# A nanobody interface with an LTD domain-containing protein

## The starting design

The starting design is a 118-residue nanobody modelled against an LTD domain-containing protein from Schleiferiaceae. Its CDR3 loop lies between a target strand and a proline-rich loop, with CDR1 and CDR2 alongside.

Target sequence: MKIATASLIALIALSSCLKDRKLPIDQGTNPPPPPVRDTVSLLQSNTLRINELVASSSNLSDEFGQNSDWVEIFNPSNTSWVKVTAGKTFLSDSKGNPTKYAFTRDWYIPPRGFLIVFCNSRSSEGQFINTSFGLSSAGEDFVISFQESPSSPLVRVDEMSYAPYDFTKSIGLRPDGTGTTYYEMVMTPNAPNQ

Starting nanobody: QVQLQESGGGLVQAGGSLRLSCAASAAGLVIQYMGWYRQAPGKERAAAAAAYSDGDTDAADSVKGRFTISRDNAKNTVYLQMNSLKPEDTAVYYCAAAVNSLVPYFYWGQGTQVTVSS

The predicted pose of the binder on its target:
């Protein structure tokens, strides 16, 4: 208790002594879009794509130190940013319950950019996005949905189903964001599918 | 560990020019875009120009024709050539980079002051 308190006081005092420095304030946030490119905030079918999915034997560690299942979401636009709006954008592992996890932060995805989501049941958005569910290696669904207001129709932005597959691999669209057929492939988080 | 280092700011007379540089170190990570933002006294930070890794660029209407952004992908460095400077261009100019590290995660430099005297 006292050691932690002393450490906090020392950090605060150090920040105070750096008056001639401009400290970065917004580190770790998503950047705002550039002034010229359009930003799409009303999501429709295929505005975002489920590009790659790993339901077992993940190659990525989440912010809790665990290798967790993940999904790569892709913005297929060459020209527009996409805004993922908190409270209006949802993820699910079930087509029958498409709003299982609601985003709690706004995220901006640049043209042809990626957004990795960990399906680790932690239900939080800190360093990374952590859904309220995991993925089944026995197969299930993944759904991205959007609802502009509670009275608006729910839009299924993208959805897919998968069966058991080779767990040393991922399944993904090839080329990125193209079609609806998922192929077993080498895991390529935040990179073009092979 | 992403670090951004700006340089090239200073005092210049109206009608003059400055060139800003920003070097990014991102140790094996892909930098999706780099851009310049500015914050004038009493105002919020606003985007001025951006350069993507594929060579595309954006610029705010208020600086089009006067500011030119360019990017050297081999050096992860972006440049802002500012011509025909006006007193209203006086601001702290910040470099920012969007890094593909699982999410589009972004980093700022410390800022460089540009002061345009009338």
């Amino acid at each position: 208790m006292k050691i932690a308190t002393a450490s906090l006081i020392a950090l605060i005092a150090l920040s105070s002594c750096l008056k001639d420095r401009k400290l970065p304030i917004d580190q770790g946030t998503n950047p705002p879009p550039p002034p010229v490119r359009d930003t799409v905030s009303l999501l429709q079918s295929n505005t975002l794509r489920i590009n790659e999915l790993v339901a077992s034997s993940s190659n990525l560690s989440d912010e809790f130190g665990q290798n967790s299942d993940w999904v790569e979401i892709f913005n297929p636009s060459n020209t527009s940013w996409v805004k993922v709006t908190a409270g209006k954008t949802f993820l699910s592992d079930s087509k029958g319950n498409p709003t299982k996890y609601a985003f709690t932060r706004d995220w901006y995805i640049p043209p042809r950019g990626f957004l990795i989501v960990f399906c680790n049941s932690r239900s939080s958005e800190g360093q990374f996005i952590n859904t309220s569910f995991g993925l089944s290696s026995a197969g299930e669904d993944f759904v991205i949905s959007f609802q502009e207001s509670p009275s608006s129709p729910l839009v299924r932005v993208d959805e897919m189903s998968y069966a058991p597959y080779d767990f040393t691999k991922s399944i993904g669209l090839r080329p990125d964001g193209t079609g609806t057929t998922y192929y077993e492939m080498v895991m390529t988080p935040n990179a073009p599918n092979q | 560990q992403v670090q951004l280092q700006e340089s090239g700011g200073g005092l210049v007379q109206a009608g003059g020019s400055l060139r800003l540089s920003c070097a990014a170190s991102a140790a094996g990570l892909v930098i999706q875009y780099m851009g310049w933002y500015r914050q004038a006294p009493g105002k919020e930070r606003a985007a001025a120009a951006a350069a993507y890794s594929d060579g595309d660029t954006d610029a705010a209407d208020s600086v089009k024709g006067r500011f030119t952004i360019s990017r050297d992908n081999a050096k992860n460095t972006v440049y802002l050539q500012m011509n025909s400077l006006k007193p209203e261009d006086t601001a702290v100019y910040y470099c920012a980079a969007a890094v593909n590290s699982l999410v589009p995660y972004f980093y700022w430099g410390q800022g460089t002051q540009v002061t345009v005297s009338s």

Numbering is sequential along each chain and follows no antibody scheme. In CDR3, Leu102 sits among target Leu60, Ile116, Phe118 and Phe128, Val103 rests on target Trp107 and Leu115, and positions 104 to 108 follow the proline-rich loop. Binder Tyr33 lies against target Trp81, while Tyr52, Asp56 and Asp58 of CDR2 gather around target Arg37.

All structures here are models, and every effect on binding is predicted from them rather than measured. Each round makes one or more replacements in the incumbent, the best design so far, and is judged against it.

## CDR3 and the neighboring aromatic residues

Round 1 introduces L102I/Y105R, and predicted binding is stronger. Ile102 keeps the leucine's hydrophobic partners and its main-chain hydrogen bond with target Ile116. Tyr105 only rested on target Gly28, whereas the long, hydrogen-donating arginine also bonds to the backbones of Gly28 and Gln127. Elsewhere, binder Asn100 trades contact with target Asn190 for a hydrogen bond to the Phe114 backbone, and binder Tyr52 loses its bond to Arg37. The arginine's new bonds are a plausible source of the gain, but neither replacement is isolated. Both are carried forward.

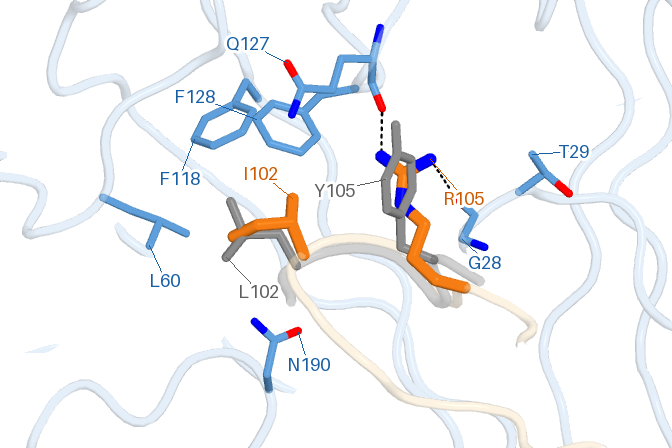
L102I/Y105R near target Gly28, Leu60, Gln127 and Phe128, with old side chains gray, new ones orange and target residues blue. In every panel, a dashed line is a polar contact in that particular model; only those that persist from model to model count as bonds in the text.

In round 2, I102L/V103A/R105K ranks far lower, and the model cannot place the nanobody reliably. Leucine already fitted position 102 in the starting design, so suspicion falls more on the other changes. Alanine would withdraw packing from target Trp107 and Leu115, and lysine keeps arginine's charge without its broad hydrogen-bonding group.

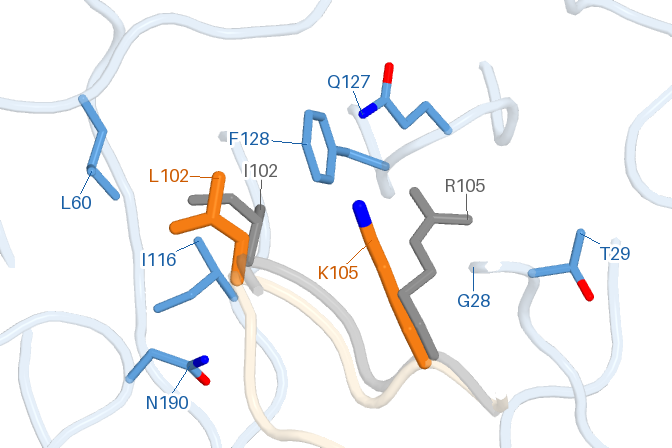
I102L and R105K with target Gly28, Leu60, Ile116, Gln127 and Phe128.

V30I/Y52F/I102P, in round 3, is strongly disfavored by the calculation, again with no dependable complex. Binder Val30 had no persistent contact, and phenylalanine retains the ring that Tyr52 laid on target Pro111. Proline seems the most disruptive change, since it constrains the backbone where position 102 pairs with target Ile116, though this combination cannot establish that.

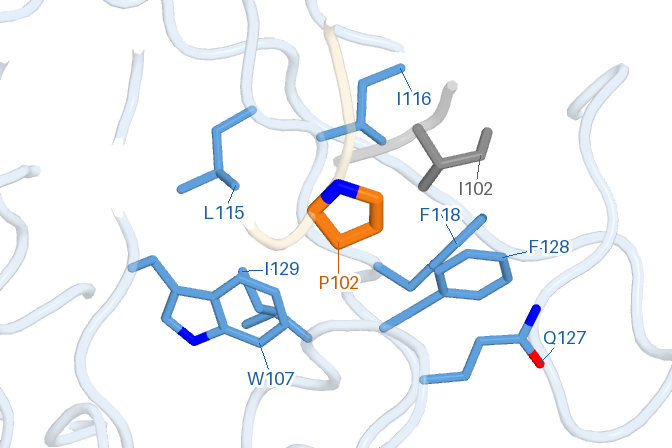
I102P superimposed on the earlier design's pose, beside target Leu115, Ile116, Phe118 and Phe128.

Round 4 tests I102T alone, and predicted affinity falls sharply. The binding mode becomes uncertain. Threonine is branched like isoleucine but smaller and polar, so it probably fills the hollow formed by target Leu60, Ile116, Phe118 and Phe128 poorly and brings a hydroxyl into oily surroundings.

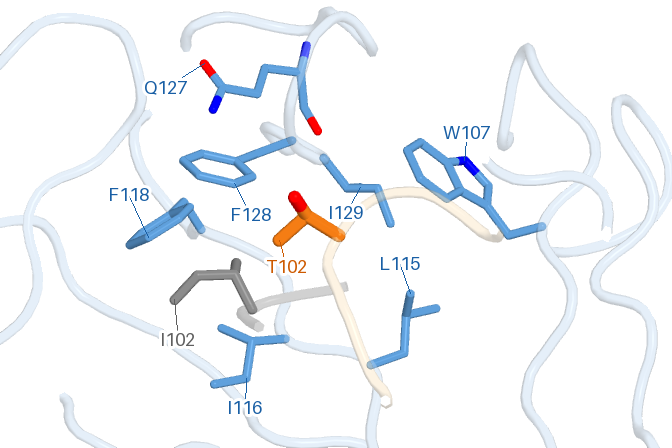
I102T overlaid on the earlier design's pose, among target Ile116, Phe118 and Phe128.

With Y33F in round 5, the ranking is essentially unchanged. Phenylalanine lies on target Trp81 as tyrosine did, and binder Tyr52 picks up a hydrogen bond to that tryptophan. The hydroxyl at position 33 appears dispensable here, but the incumbent keeps its tyrosine.

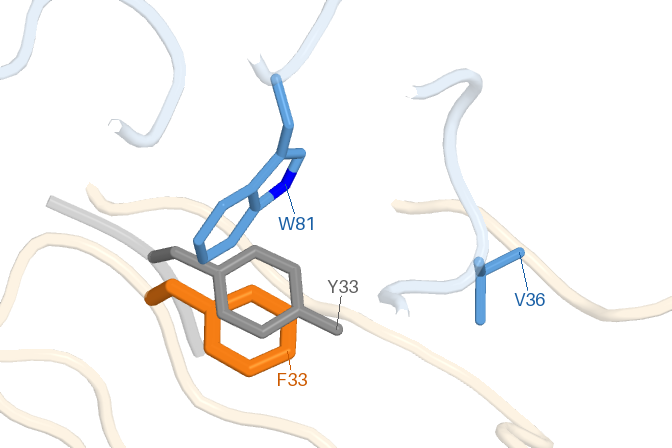
Y33F beside target Val36 and Trp81.

Round 6 combines S101H/P104A, and predicted binding is much weaker. No trustworthy arrangement emerges. Binder Ser101 only grazed target Phe128 and Asn190, while Pro104 packed against Pro110 and Phe114 and made a backbone hydrogen bond to Asn30. Alanine may loosen the loop, or histidine may crowd its neighbors; the two effects cannot be separated.

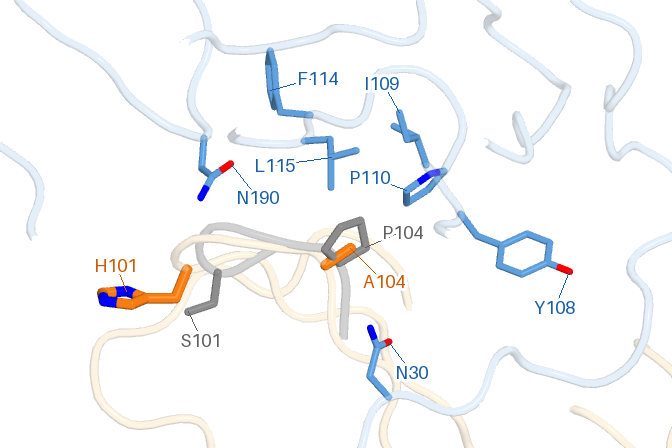
S101H/P104A with target Asn30, Pro110, Phe114 and Asn190.

## CDR3 along the proline-rich loop

F106N, the replacement in round 7, ranks far below the incumbent and leaves the nanobody without a well-defined position. Phe106 covered target Asn30, Pro31, Pro32, Pro33 and Trp81, while its main chain bonded with Gly28 and Thr29. Proline rings offer a largely nonpolar surface, which is probably a poor partner for an asparagine amide.

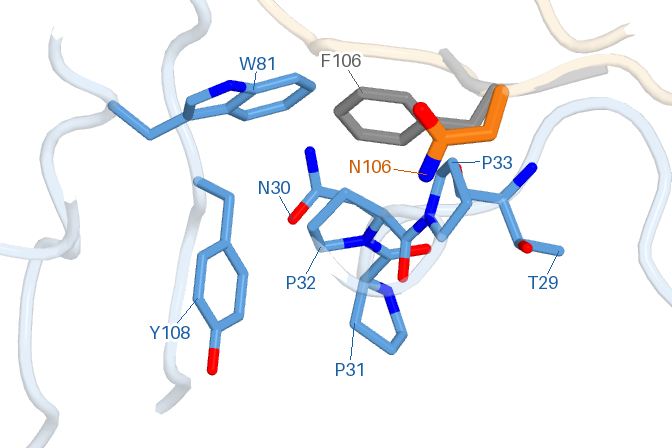
F106N placed on the earlier design's pose, next to target Pro31, Pro32, Pro33 and Trp81.

Round 8 makes F106V, and predicted affinity increases. Valine preserves the main-chain bonds with target Gly28 and Thr29 and still touches Pro31 and Pro32, although it gives up Asn30, Pro33 and Trp81. Binder Ala98 now meets Trp81, and Tyr52 reaches target Thr79. A compact, nonpolar side chain that favors an extended backbone may let the surrounding surfaces settle together. Val106 joins the incumbent.

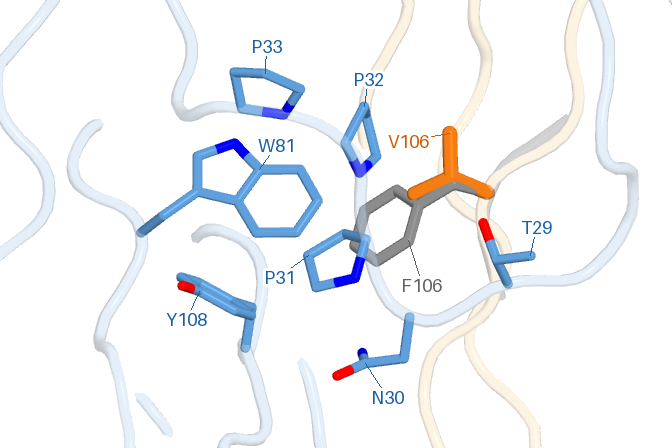
F106V next to target Thr29, Pro31, Pro32 and Trp81.

## Contacts across the three loops

In round 9, Y52T is heavily disfavored by the calculation, which finds no reliable docking. The binder's tyrosine spanned target Thr79 and Pro111. With the rest of the nanobody unchanged, the shorter threonine may be unable to make up for that packing.

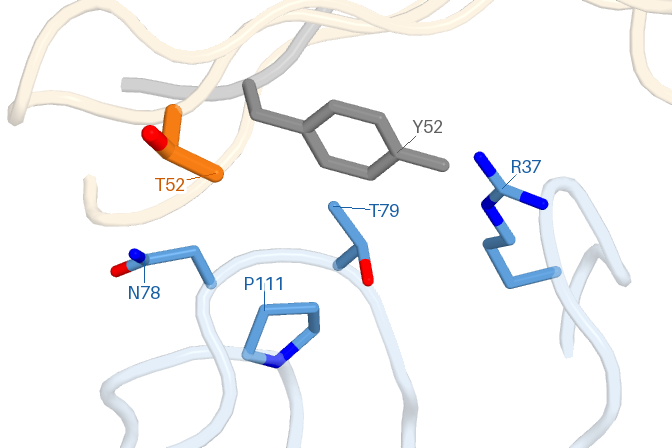
Y52T near target Arg37, Asn78, Thr79 and Pro111.

Predicted binding is far weaker for Q32V/Y33F/P104V in round 10, and the geometry of the complex is unresolved. Y33F was neutral on an earlier incumbent, which points toward the other replacements. Binder Gln32 only brushed target Pro111 and Arg112, whereas Pro104 nestled against Pro110, Phe114 and Leu115. As in round 6, losing the proline ring may matter, but it is again accompanied by other changes.

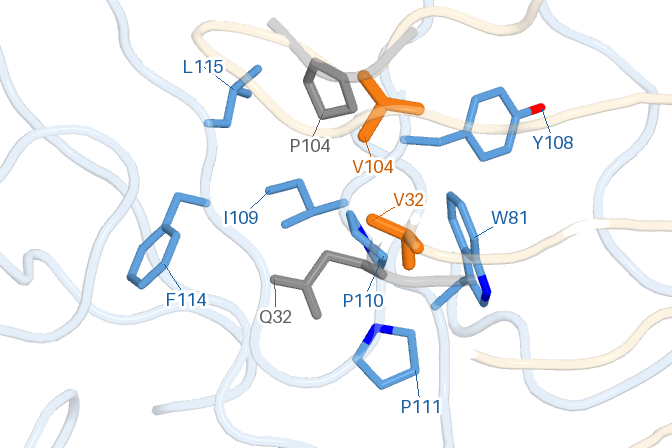
Q32V and P104V with target Pro110, Pro111, Phe114 and Leu115.

Round 11, D54N/T57N/Y107D, ranks much lower. In CDR2 the contacts hardly change: position 54 still meets target Asn78, and position 57 still skims Arg37. Asp107, however, abandons the tyrosine's packing on target Gln27 and Gly28. Binder Arg105 also loses its bonds to Gly28 and Gln127, and Tyr94 leaves target Ile25, although Ile102 regains contact with Leu60. The losses cluster along the proline-rich loop, suggesting that the small, charged aspartate is the main liability.

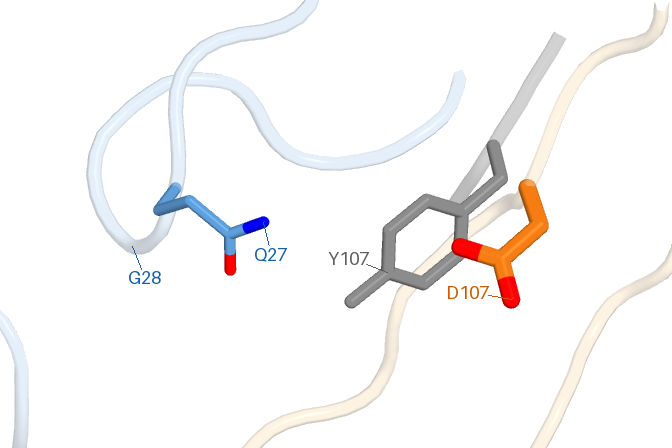
Y107D beside target Gln27 and Gly28.

Round 12 reverses a charge with R105E, and predicted affinity decreases steeply. Glutamate still touches target Gly28, but the hydrogen bonds to the Gly28 and Gln127 backbones disappear and the nanobody shifts. A carboxylate cannot donate to backbone carbonyls as arginine can, which likely contributes to the loss.

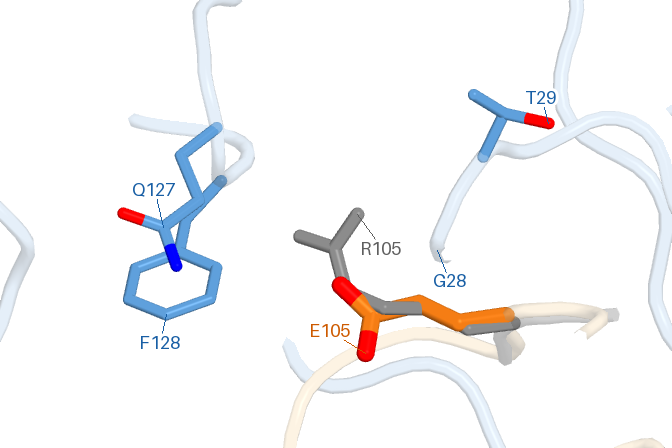
R105E with target Gly28, Thr29, Gln127 and Phe128.

I102P on its own, in round 13, is strongly disfavored by the calculation and yields no credible binding mode. Here Ile102 packed on target Ile116, Phe118 and Phe128, with its backbone bonded to Ile116 and Asn190. Proline has no amide hydrogen and reaches less far, so it probably compromises both bonding and packing. This supports the suspicion raised in round 3.

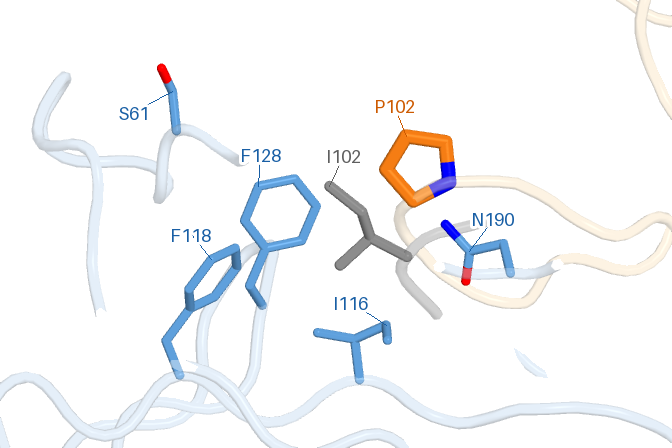
I102P set onto the earlier design's pose, near target Ile116, Phe118, Phe128 and Asn190.

In round 14, S101G/I102L/R105L ranks far lower, with the nanobody's placement in doubt. Glycine adds flexibility where binder Ser101 made a backbone hydrogen bond to target Asn190, and Leu105 has no side-chain donor for Gly28 or Gln127. Yet the starting design docked with Leu102 and without Arg105, so no single change clearly accounts for the result.

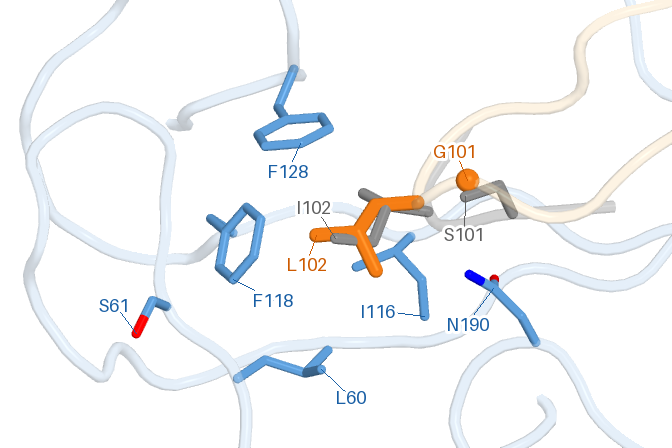
S101G and I102L with target Leu60, Ile116, Phe128 and Asn190.

Round 15 brings Q32F, and predicted binding is considerably weaker. The binder's glutamine lay lightly against target Pro111 and Arg112, while phenylalanine packs on Pro110. The contacts do not explain the size of the penalty, and they show that added packing need not improve a design.

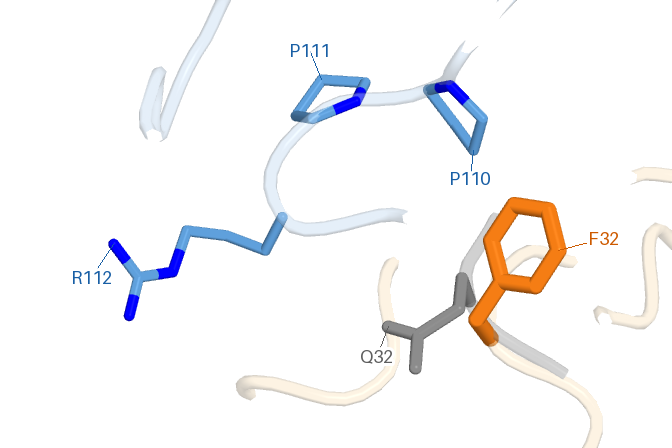
Q32F beside target Pro110, Pro111 and Arg112.

V30T/Y52T/D56S, in round 16, is favored by the calculation. Position 30 remains without a lasting contact. Thr52 leaves target Thr79 and lies on Pro111 and Arg112, and Ser56 exchanges the aspartate's salt bridge with Arg37 and its Thr79 contact for packing and a hydrogen bond with Asn78. Binder Tyr33 gains Pro110 and Pro111, and Asp54 gains Arg112, while Asn100 loses Phe114. Since Y52T alone ranked far lower, its effect evidently depends on its companions; smaller side chains at both 52 and 56 may allow CDR2 to reseat. All three replacements are kept.

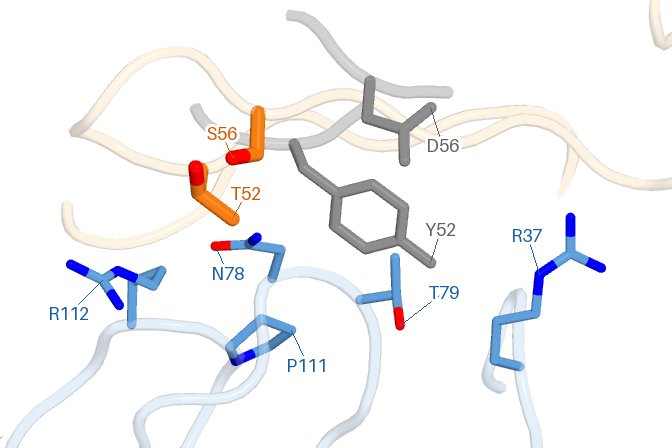
Y52T and D56S with target Arg37, Asn78, Thr79, Pro111 and Arg112.

Round 17 applies R105E to this new incumbent, and predicted affinity decreases. Glutamate loses the arginine's contacts with target Gly28 and Gln127 and only glances off Thr29. Binder Ile102 also parts from Leu60, though Asn100 recovers Phe114. The penalty is milder than in round 12, but the same missing hydrogen bonds offer an explanation.

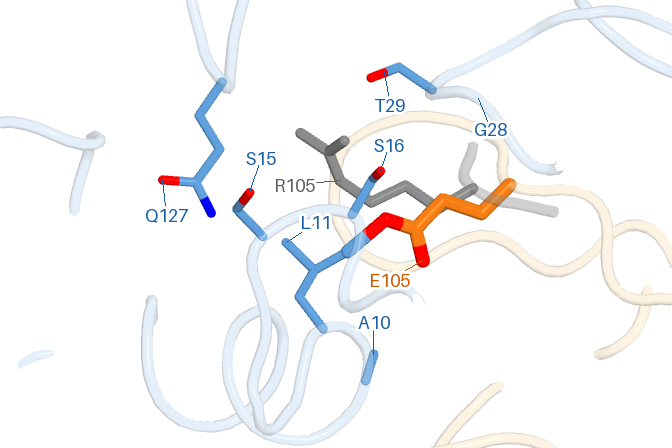
R105E near target Gly28, Thr29 and Gln127.

## The resulting interface

The best design is the one from round 16, carrying V30T/Y52T/D56S/L102I/Y105R/F106V. It ranks far higher than the starting nanobody, and its interface is predicted with confidence.

Final nanobody: QVQLQESGGGLVQAGGSLRLSCAASAAGLTIQYMGWYRQAPGKERAAAAAATSDGSTDAADSVKGRFTISRDNAKNTVYLQMNSLKPEDTAVYYCAAAVNSIVPRVYWGQGTQVTVSS

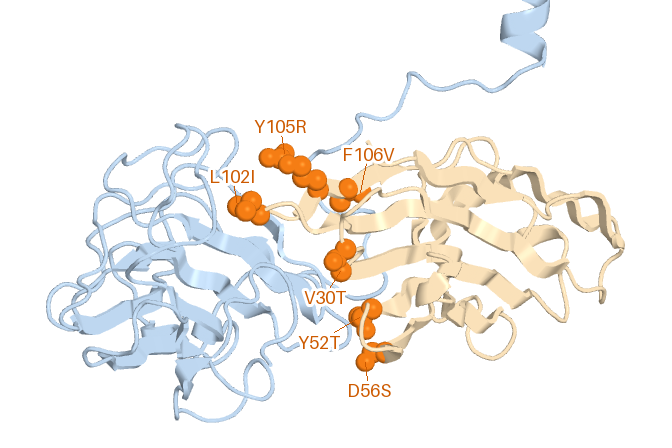
The whole final complex, with the target pale blue, the binder pale orange and side chains that differ from the start as orange spheres.

The predictions favor a binder anchored through CDR3. Position 102 calls for a sizeable aliphatic side chain, isoleucine in the best design, that fills the hollow around target Phe118 and Phe128 and leaves the backbone free to pair with Ile116. Position 105 does best with arginine, bonding to the Gly28 and Gln127 backbones, and position 106 with a compact nonpolar valine against the target's prolines. Val103, Pro104 and Tyr107 provide packing that seems worth keeping, although they were only changed in combinations.

Outside CDR3, the calculation accepts either tyrosine or phenylalanine at position 33 against target Trp81. It favors small polar residues at 52 and 56 when introduced together with Thr30. In that arrangement, binder Asp54 and Asp58 form salt bridges with target Arg112 and Arg37.

The replacements to avoid, by these predictions, are proline or threonine at 102, glutamate at 105, asparagine at 106, phenylalanine at 32, and threonine at 52 without accompanying changes.